# Reshaping an antibody against Pseudoalteromonas chorismate lyase

The starting design is an antibody Fv that sits on a short helix and its flanking loops near the N-terminus of the target, chorismate lyase from Pseudoalteromonas. All structures and binding effects here are computed, and experiments would be needed to confirm them.

Target sequence: MPLQLPLELPWLKNTQLVDVEPALSPYLLETQSLTAKLKETCDKFSVTVLANEFRNAPDALRTDLSEQVWCREVTLNCNGKAAVFGQSWLNEDACTVGMDAIGETPLGELLFTDSNWQRGTLEFLRLSTADYPALIELIAPTTGVAPERLFARRSWFKNGKAKILVCEVFISESFYD

Starting design: VH: QVQLQESGPGLVKPSETLSLTCTVSGFSNTYFLIHWVRQAPGKGLEWLGVIALWGGTYYNTPFTSRLTISVDTSKNQFSLKLSSVTAADTAVYYCARSDLDDNWHWGQGTLVTVSS VL: EIVLTQSPDFQSVTPKEKVTITCRASQSIDNELHWYQQKPDQSPKLLIKHASTLLSGIPSRFSGSGSGTDFTLTINSLEAEDAATYYCQQDENLPLTFGQGTKLEIK

Folding the sequences together gives this model.
Amino acid sequence: MPLQLPLELPWLKNTQLVDVEPALSPYLLETQSLTAKLKETCDKFSVTVLANEFRNAPDALRTDLSEQVWCREVTLNCNGKAAVFGQSWLNEDACTVGMDAIGETPLGELLFTDSNWQRGTLEFLRLSTADYPALIELIAPTTGVAPERLFARRSWFKNGKAKILVCEVFISESFYD
Amino acid sequence: QVQLQESGPGLVKPSETLSLTCTVSGFSNTYFLIHWVRQAPGKGLEWLGVIALWGGTYYNTPFTSRLTISVDTSKNQFSLKLSSVTAADTAVYYCARSDLDDNWHWGQGTLVTVSS
Amino acid sequence: EIVLTQSPDFQSVTPKEKVTITCRASQSIDNELHWYQQKPDQSPKLLIKHASTLLSGIPSRFSGSGSGTDFTLTINSLEAEDAATYYCQQDENLPLTFGQGTKLEIK
Repeated sequence: MPLQLPLELPWLKNTQLVDVEPALSPYLLETQSLTAKLKETCDKFSVTVLANEFRNAPDALRTDLSEQVWCREVTLNCNGKAAVFGQSWLNEDACTVGMDAIGETPLGELLFTDSNWQRGTLEFLRLSTADYPALIELIAPTTGVAPERLFARRSWFKNGKAKILVCEVFISESFYD
Repeated sequence: QVQLQESGPGLVKPSETLSLTCTVSGFSNTYFLIHWVRQAPGKGLEWLGVIALWGGTYYNTPFTSRLTISVDTSKNQFSLKLSSVTAADTAVYYCARSDLDDNWHWGQGTLVTVSS
Repeated sequence: EIVLTQSPDFQSVTPKEKVTITCRASQSIDNELHWYQQKPDQSPKLLIKHASTLLSGIPSRFSGSGSGTDFTLTINSLEAEDAATYYCQQDENLPLTFGQGTKLEIK
């Protein structure tokens, strides 16, 4: 039942993305703060914290993080509906600078307002929705049918020894029209 | 071991549609892209566009109104159609496969001449 | 669109000498720069990917360097079979683009 994104797979770079849904493209390809973009386009923006805890690092992340890492999972909500599922992995140094204790503050808001954080390249992957029942529950589709495929993106943020992998899954059905 | 073979007519009349196929073999079931690239005689390489296995496409800006790239998965064939051709479309046309590690494999190319 | 400008357009070179070909991008492309060799009547052949990674089977006299906007292909001891046209190509942004080519001939 735990949500496990396929971090071990090779994710796509931007030149390997072809045929992104037009409604999704401005958000998926946003190189600045996704949080700021959602705030601008939603009447009501909110964050729901789903998890904020230590976990054993996925094998795919052990080279870049420690064996035990902080995991933060949220939904970024637009008008009361979950639009984006966020899963972030923080090393010990990122926790030392307080990024594990931000409450309902969107992580992207903090990362893009502090110039000491350097963002790495965006990578992308299209997921089969059927493989992720936890995401289906978050989608809560108005028709009772979730989109067949979902897009995910990820990027690293680094500030000295502090490292955060930010993963985002675009789960609103309105992205896939 | 990946092999690509272009095929189609060598001569096309002006204003008609240029139609080519690319047959791809020797590949695994991993994710890859098929690109179309052309080269006018004595000129450089020009990227036309790309298609993914599921049919998603991206076309270079000058060609968006005339170019269609498609896939027939039952035949392992990728197709290029360029409508309303002129003499400026005379070129050697290549298909090429790229994988996620940026390895590229090219077909041998096929010359298409646009002439009355 | 990212423009790649190669220099020189043409070079006639004595065997065994060092050859340097440059490629300048109109904006940063990090290391997403690839080098191709094309011999007459043949398709392009990938030599170097990601600015400096030599493909399997390519002679070690070929090397690549650079990042950002300025890239270099080097042939350290030219062989007769290296007579060809060389292209750089970027895949940092769509559309993918090629340099105009550098034709290399043997004296």

Numbering is sequential along each chain. Antibody residues are marked heavy or light, and unmarked residues belong to the target.

K13 forms salt bridges with heavy D102, light E32 and light D91. Light L94 and light L96 rest against T15, and the backbone of light E92 hydrogen-bonds to N14. Heavy Y31 and heavy L100 cover L12, the latter also reaching P10, while heavy L33 lies against Q16.

## Step 1: light D91→Y

Q: Light D91, in CDR-L3, pairs with K13 and hydrogen-bonds through its backbone to T15. What does tyrosine do here?

A: Computed binding goes down sharply, and the starting design remains the incumbent. The variant cannot be placed reliably on the target. Losing the charge and adding a large ring probably disrupts the acidic cluster around K13.

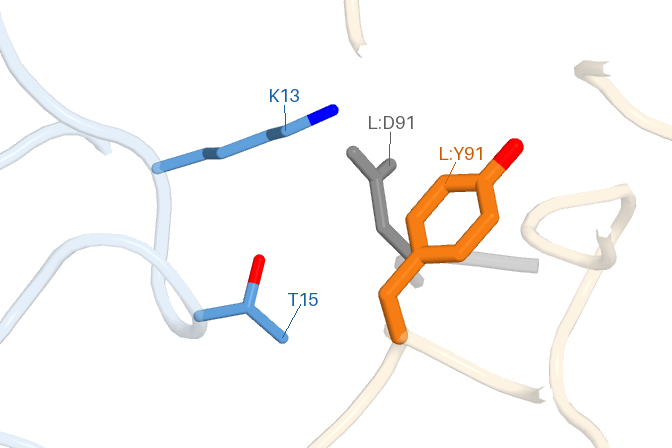
Light D91→Y beside K13 and T15, with the old side chain gray, the new one orange and target residues blue. The close-ups each come from a single predicted structure, whose polar contacts are dashed; the description keeps to bonds found in a majority of the models.

## Step 2: light L94→G

Q: Light L94, also in CDR-L3, leans on T15. What happens when glycine removes the side chain?

A: The swap is predicted to impair binding and is dropped. Its pose is uncertain, but glycine likely gives up the packing on T15 and loosens the loop.

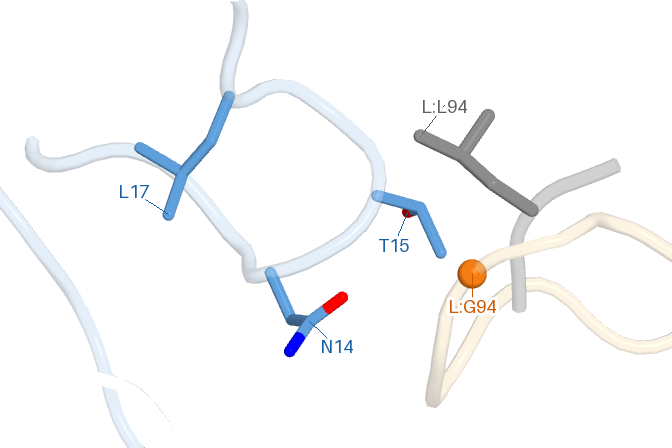
Light L94→G with N14, T15 and L17.

## Step 3: heavy Y31→S

Q: In CDR-H1, heavy Y31 covers L12 and hydrogen-bonds to the Q16 backbone. How does serine, a smaller hydroxyl-bearing residue, compare?

A: The calculation disfavors it, so tyrosine stays. No dependable pose emerges. Serine is presumably too short to cover L12 while reaching the same backbone.

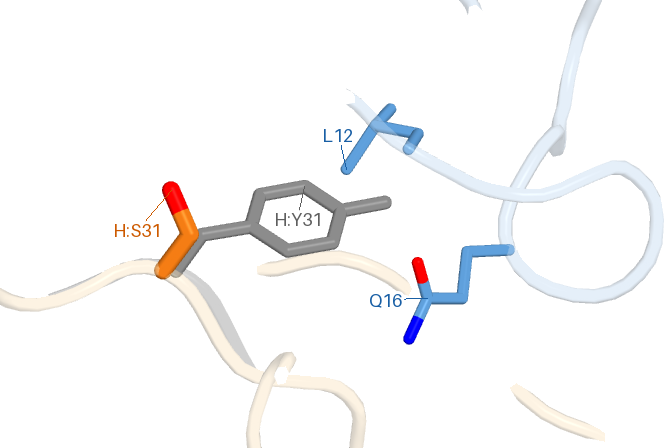
Heavy Y31→S with L12 and Q16.

## Step 4: heavy L33→D

Q: Heavy L33, in CDR-H1, lies against Q16. How does aspartate fare beside this polar residue?

A: It is predicted to be very damaging, and the incumbent stands. The model settles on no clear pose. A plausible cost is burying a charge where leucine supplied packing, since even a polar neighbor can be well served by a nonpolar surface.

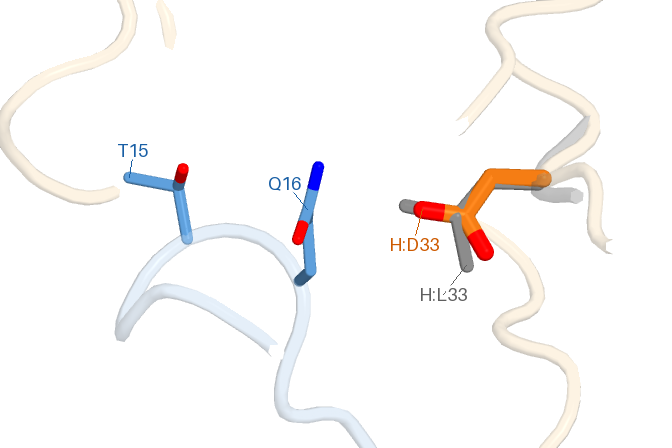
Heavy L33→D laid onto the earlier design's pose, with T15 and Q16.

## Step 5: heavy T57→D

Q: Heavy T57, in CDR-H2, only grazes V18. What does aspartate change?

A: Computed binding is about level, so the swap is tolerated but not adopted. Heavy D57 makes a backbone-to-backbone hydrogen bond with V18. That bond does not use the new side chain and may merely replace one to water.

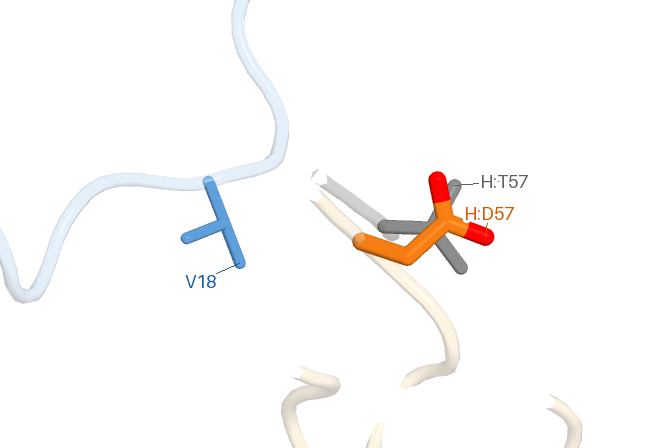
Heavy T57→D with V18.

## Step 6: heavy Y58→D

Q: Next along CDR-H2, heavy Y58 also just brushes V18. What does aspartate do at this position?

A: Computed binding goes up, making this variant the incumbent. Heavy D58 fits against V18 and hydrogen-bonds to the D19 backbone, while the heavy L100 backbone gains a bond to Q16. Carboxylates are good acceptors for backbone NH groups, and this short one seems well placed to reach one.

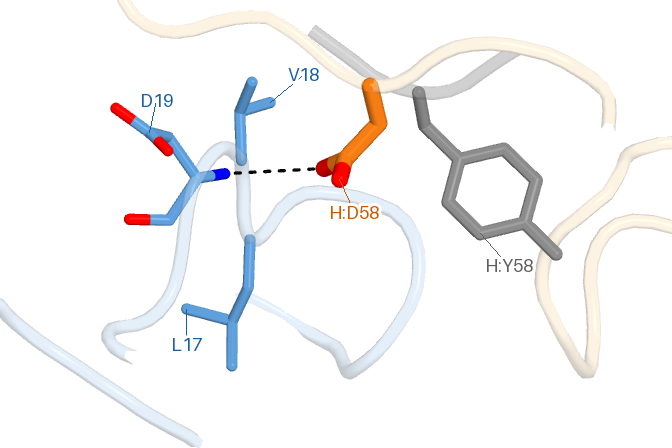
Heavy Y58→D with L17, V18 and D19.

## Step 7: heavy D58→I

Q: Heavy D58 now touches both V18 and the D19 backbone. How does nonpolar isoleucine compare?

A: Isoleucine is predicted to be harmful, so aspartate stays. Contact with V18 survives, but the D19 bond disappears, as do light D91's packing on T15 and light N93's bond to N14. Covering V18 apparently cannot make up for the missing polar contact.

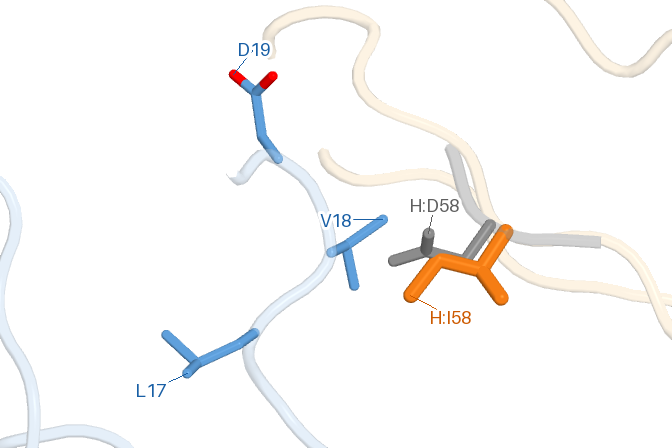
Heavy D58→I with L17, V18 and D19.

## Step 8: heavy D58→H

Q: Histidine can both pack and hydrogen-bond. What happens when it takes heavy D58's place beside V18 and D19?

A: Computed binding goes down, leaving the incumbent unchanged. Heavy H58 only skims V18 and misses D19. Heavy W54's packing on D19, heavy L100's bond to Q16 and light D91's packing on T15 are also lost. The position seems to need aspartate's shape or charge rather than polarity alone.

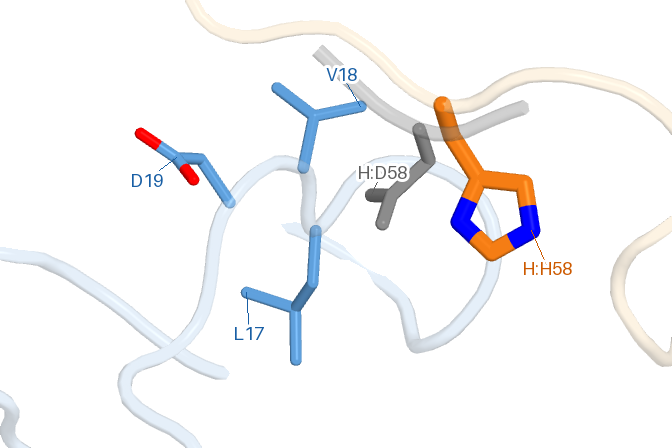
Heavy D58→H with L17, V18 and D19.

## Step 9: heavy D99→T

Q: Heavy D99, in CDR-H3, makes only glancing contact with Q16. What follows a swap to threonine?

A: The calculation strongly disfavors it, and it is discarded. Threonine touches Q16 just as lightly, and heavy W54 loses its packing on D19. These contacts hardly explain so large an effect. The aspartate may help shape CDR-H3.

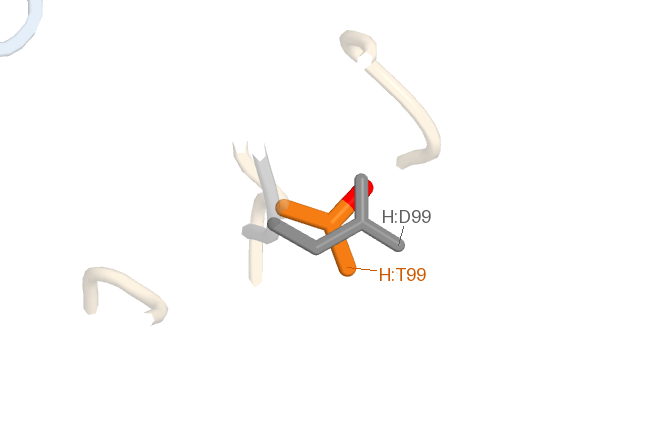
Heavy D99→T, with no target residue close enough to draw.

## Step 10: heavy A52→F

Q: Heavy A52, in CDR-H2, sits against V18. What does the larger nonpolar surface of phenylalanine bring?

A: A large drop in computed binding follows, so alanine is retained. There is no trustworthy pose to inspect, but the ring probably lacks room where a methyl group already reaches the target.

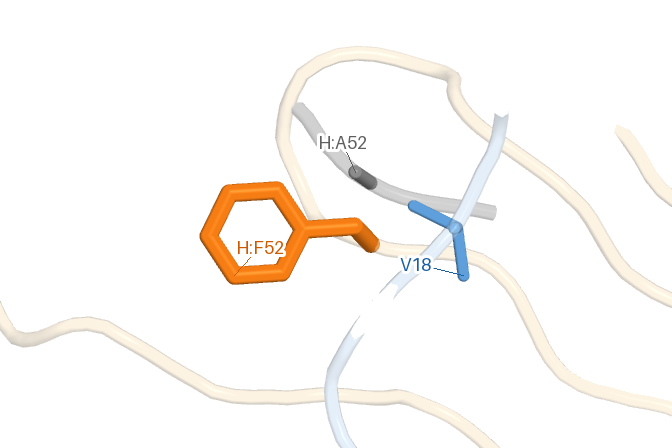
Heavy A52→F with V18.

## Step 11: heavy D102→S

Q: Heavy D102, in CDR-H3, forms a salt bridge with K13, which also has light-chain partners. How does neutral serine fare?

A: Serine is predicted to impair binding severely and is not kept. The pose becomes uncertain. As in step 1, the result suggests that the remaining acids around K13 cannot cover for a missing one.

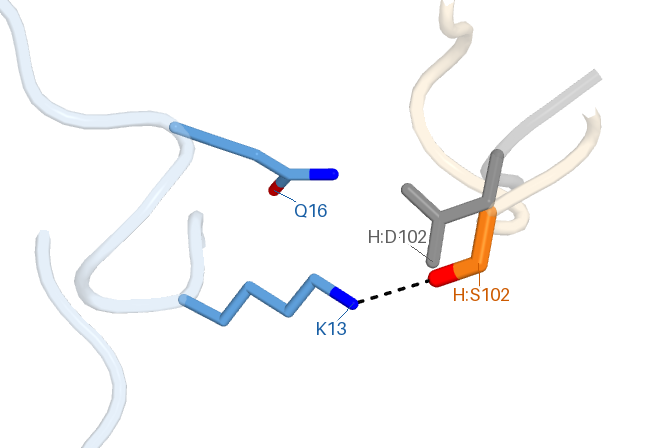
Heavy D102→S with K13 and Q16.

## Step 12: heavy L53→E

Q: Heavy L53, in CDR-H2, has no consistent contact with the target. What does glutamate do there?

A: The swap is predicted to be advantageous and joins heavy D58 in the incumbent. Heavy E53 makes no lasting contact either, so contacts do not explain the gain. Better solvation or longer-range electrostatics might contribute.

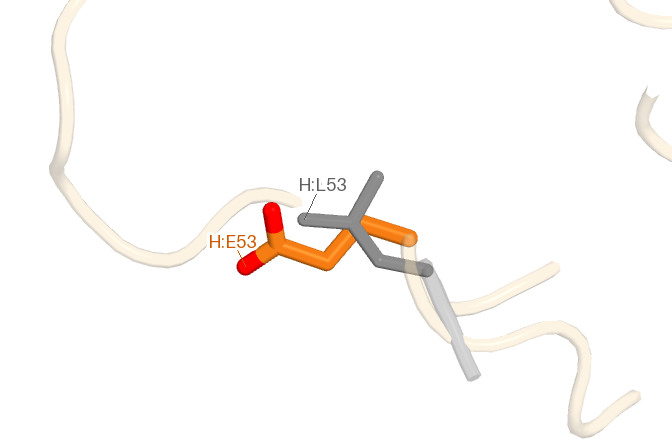
Heavy L53→E, with no target residue near enough to show.

## Step 13: heavy W54→D

Q: Heavy W54, in CDR-H2, lightly touches V18, D19 and R126. What happens when its large ring becomes aspartate?

A: The calculation favors this variant, which becomes the incumbent. Heavy D54 forms a salt bridge with R126, on a target strand. Light D91 gains a hydrogen bond to T15, while heavy A52 loses its packing on V18. A defined charge pair is probably worth more here than a loosely seated ring.

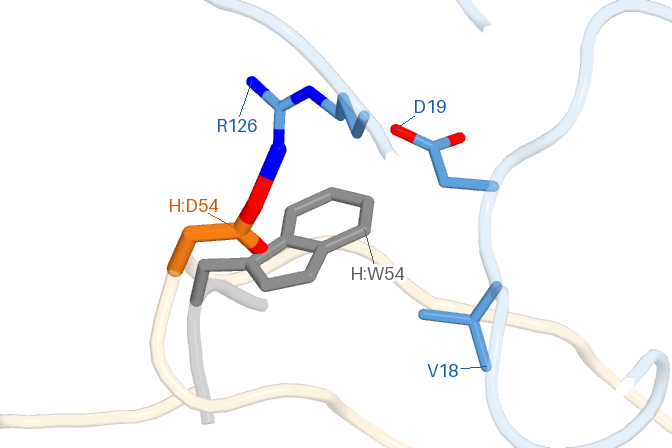
Heavy W54→D with V18, D19 and R126.

## Step 14: heavy D58→Y

Q: Heavy D58 still meets V18 and the D19 backbone, but its loop is now more acidic. How does the original tyrosine fare in this setting?

A: Computed binding goes down, and aspartate stays. Tyrosine again only brushes V18, the D19 bond is lost, and heavy D102 loses a hydrogen bond to Q16. Aspartate's advantage, likely its reach to the backbone, persists in the altered loop.

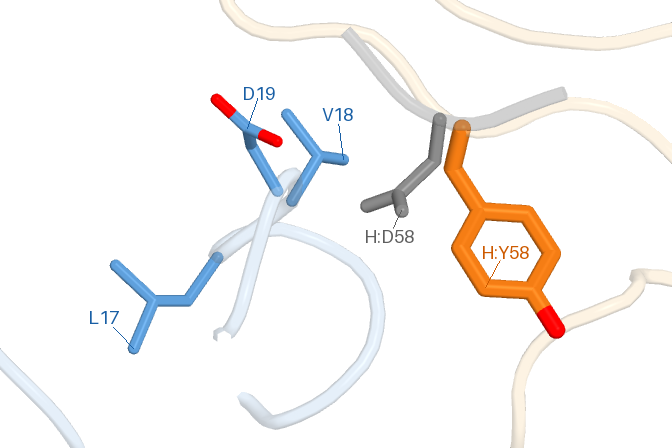
Heavy D58→Y with L17, V18 and D19.

## The resulting design

The best design carries heavy L53→E/W54→D/Y58→D, all in CDR-H2. It is predicted to bind far better than the start, and its interface is modelled with confidence.

Final design: VH: QVQLQESGPGLVKPSETLSLTCTVSGFSNTYFLIHWVRQAPGKGLEWLGVIAEDGGTDYNTPFTSRLTISVDTSKNQFSLKLSSVTAADTAVYYCARSDLDDNWHWGQGTLVTVSS VL: EIVLTQSPDFQSVTPKEKVTITCRASQSIDNELHWYQQKPDQSPKLLIKHASTLLSGIPSRFSGSGSGTDFTLTINSLEAEDAATYYCQQDENLPLTFGQGTKLEIK

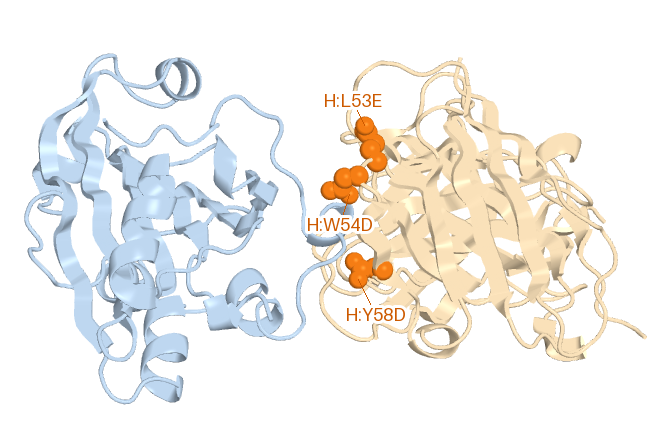
The whole final complex, with the target pale blue, the antibody pale orange and the side chains of heavy L53→E/W54→D/Y58→D as orange spheres.

## What this target wants

The predictions favor acidic side chains around K13, particularly heavy D102 and light D91, with light E32 an untested partner. They also favor aspartate at heavy 54, facing R126, and at heavy 58, where it engages V18 and the D19 backbone and outperforms tyrosine, isoleucine and histidine. Heavy E53 and heavy D99 are preferred for reasons the contacts leave open.

Alongside these charges, the predictions favor keeping aromatic heavy Y31 over L12, nonpolar heavy L33 against Q16 and nonpolar light L94 against T15. They argue against trimming the side chains at heavy 31 or light 94, placing an acid at heavy 33, putting a large ring at heavy 52, or neutralizing the partners of K13.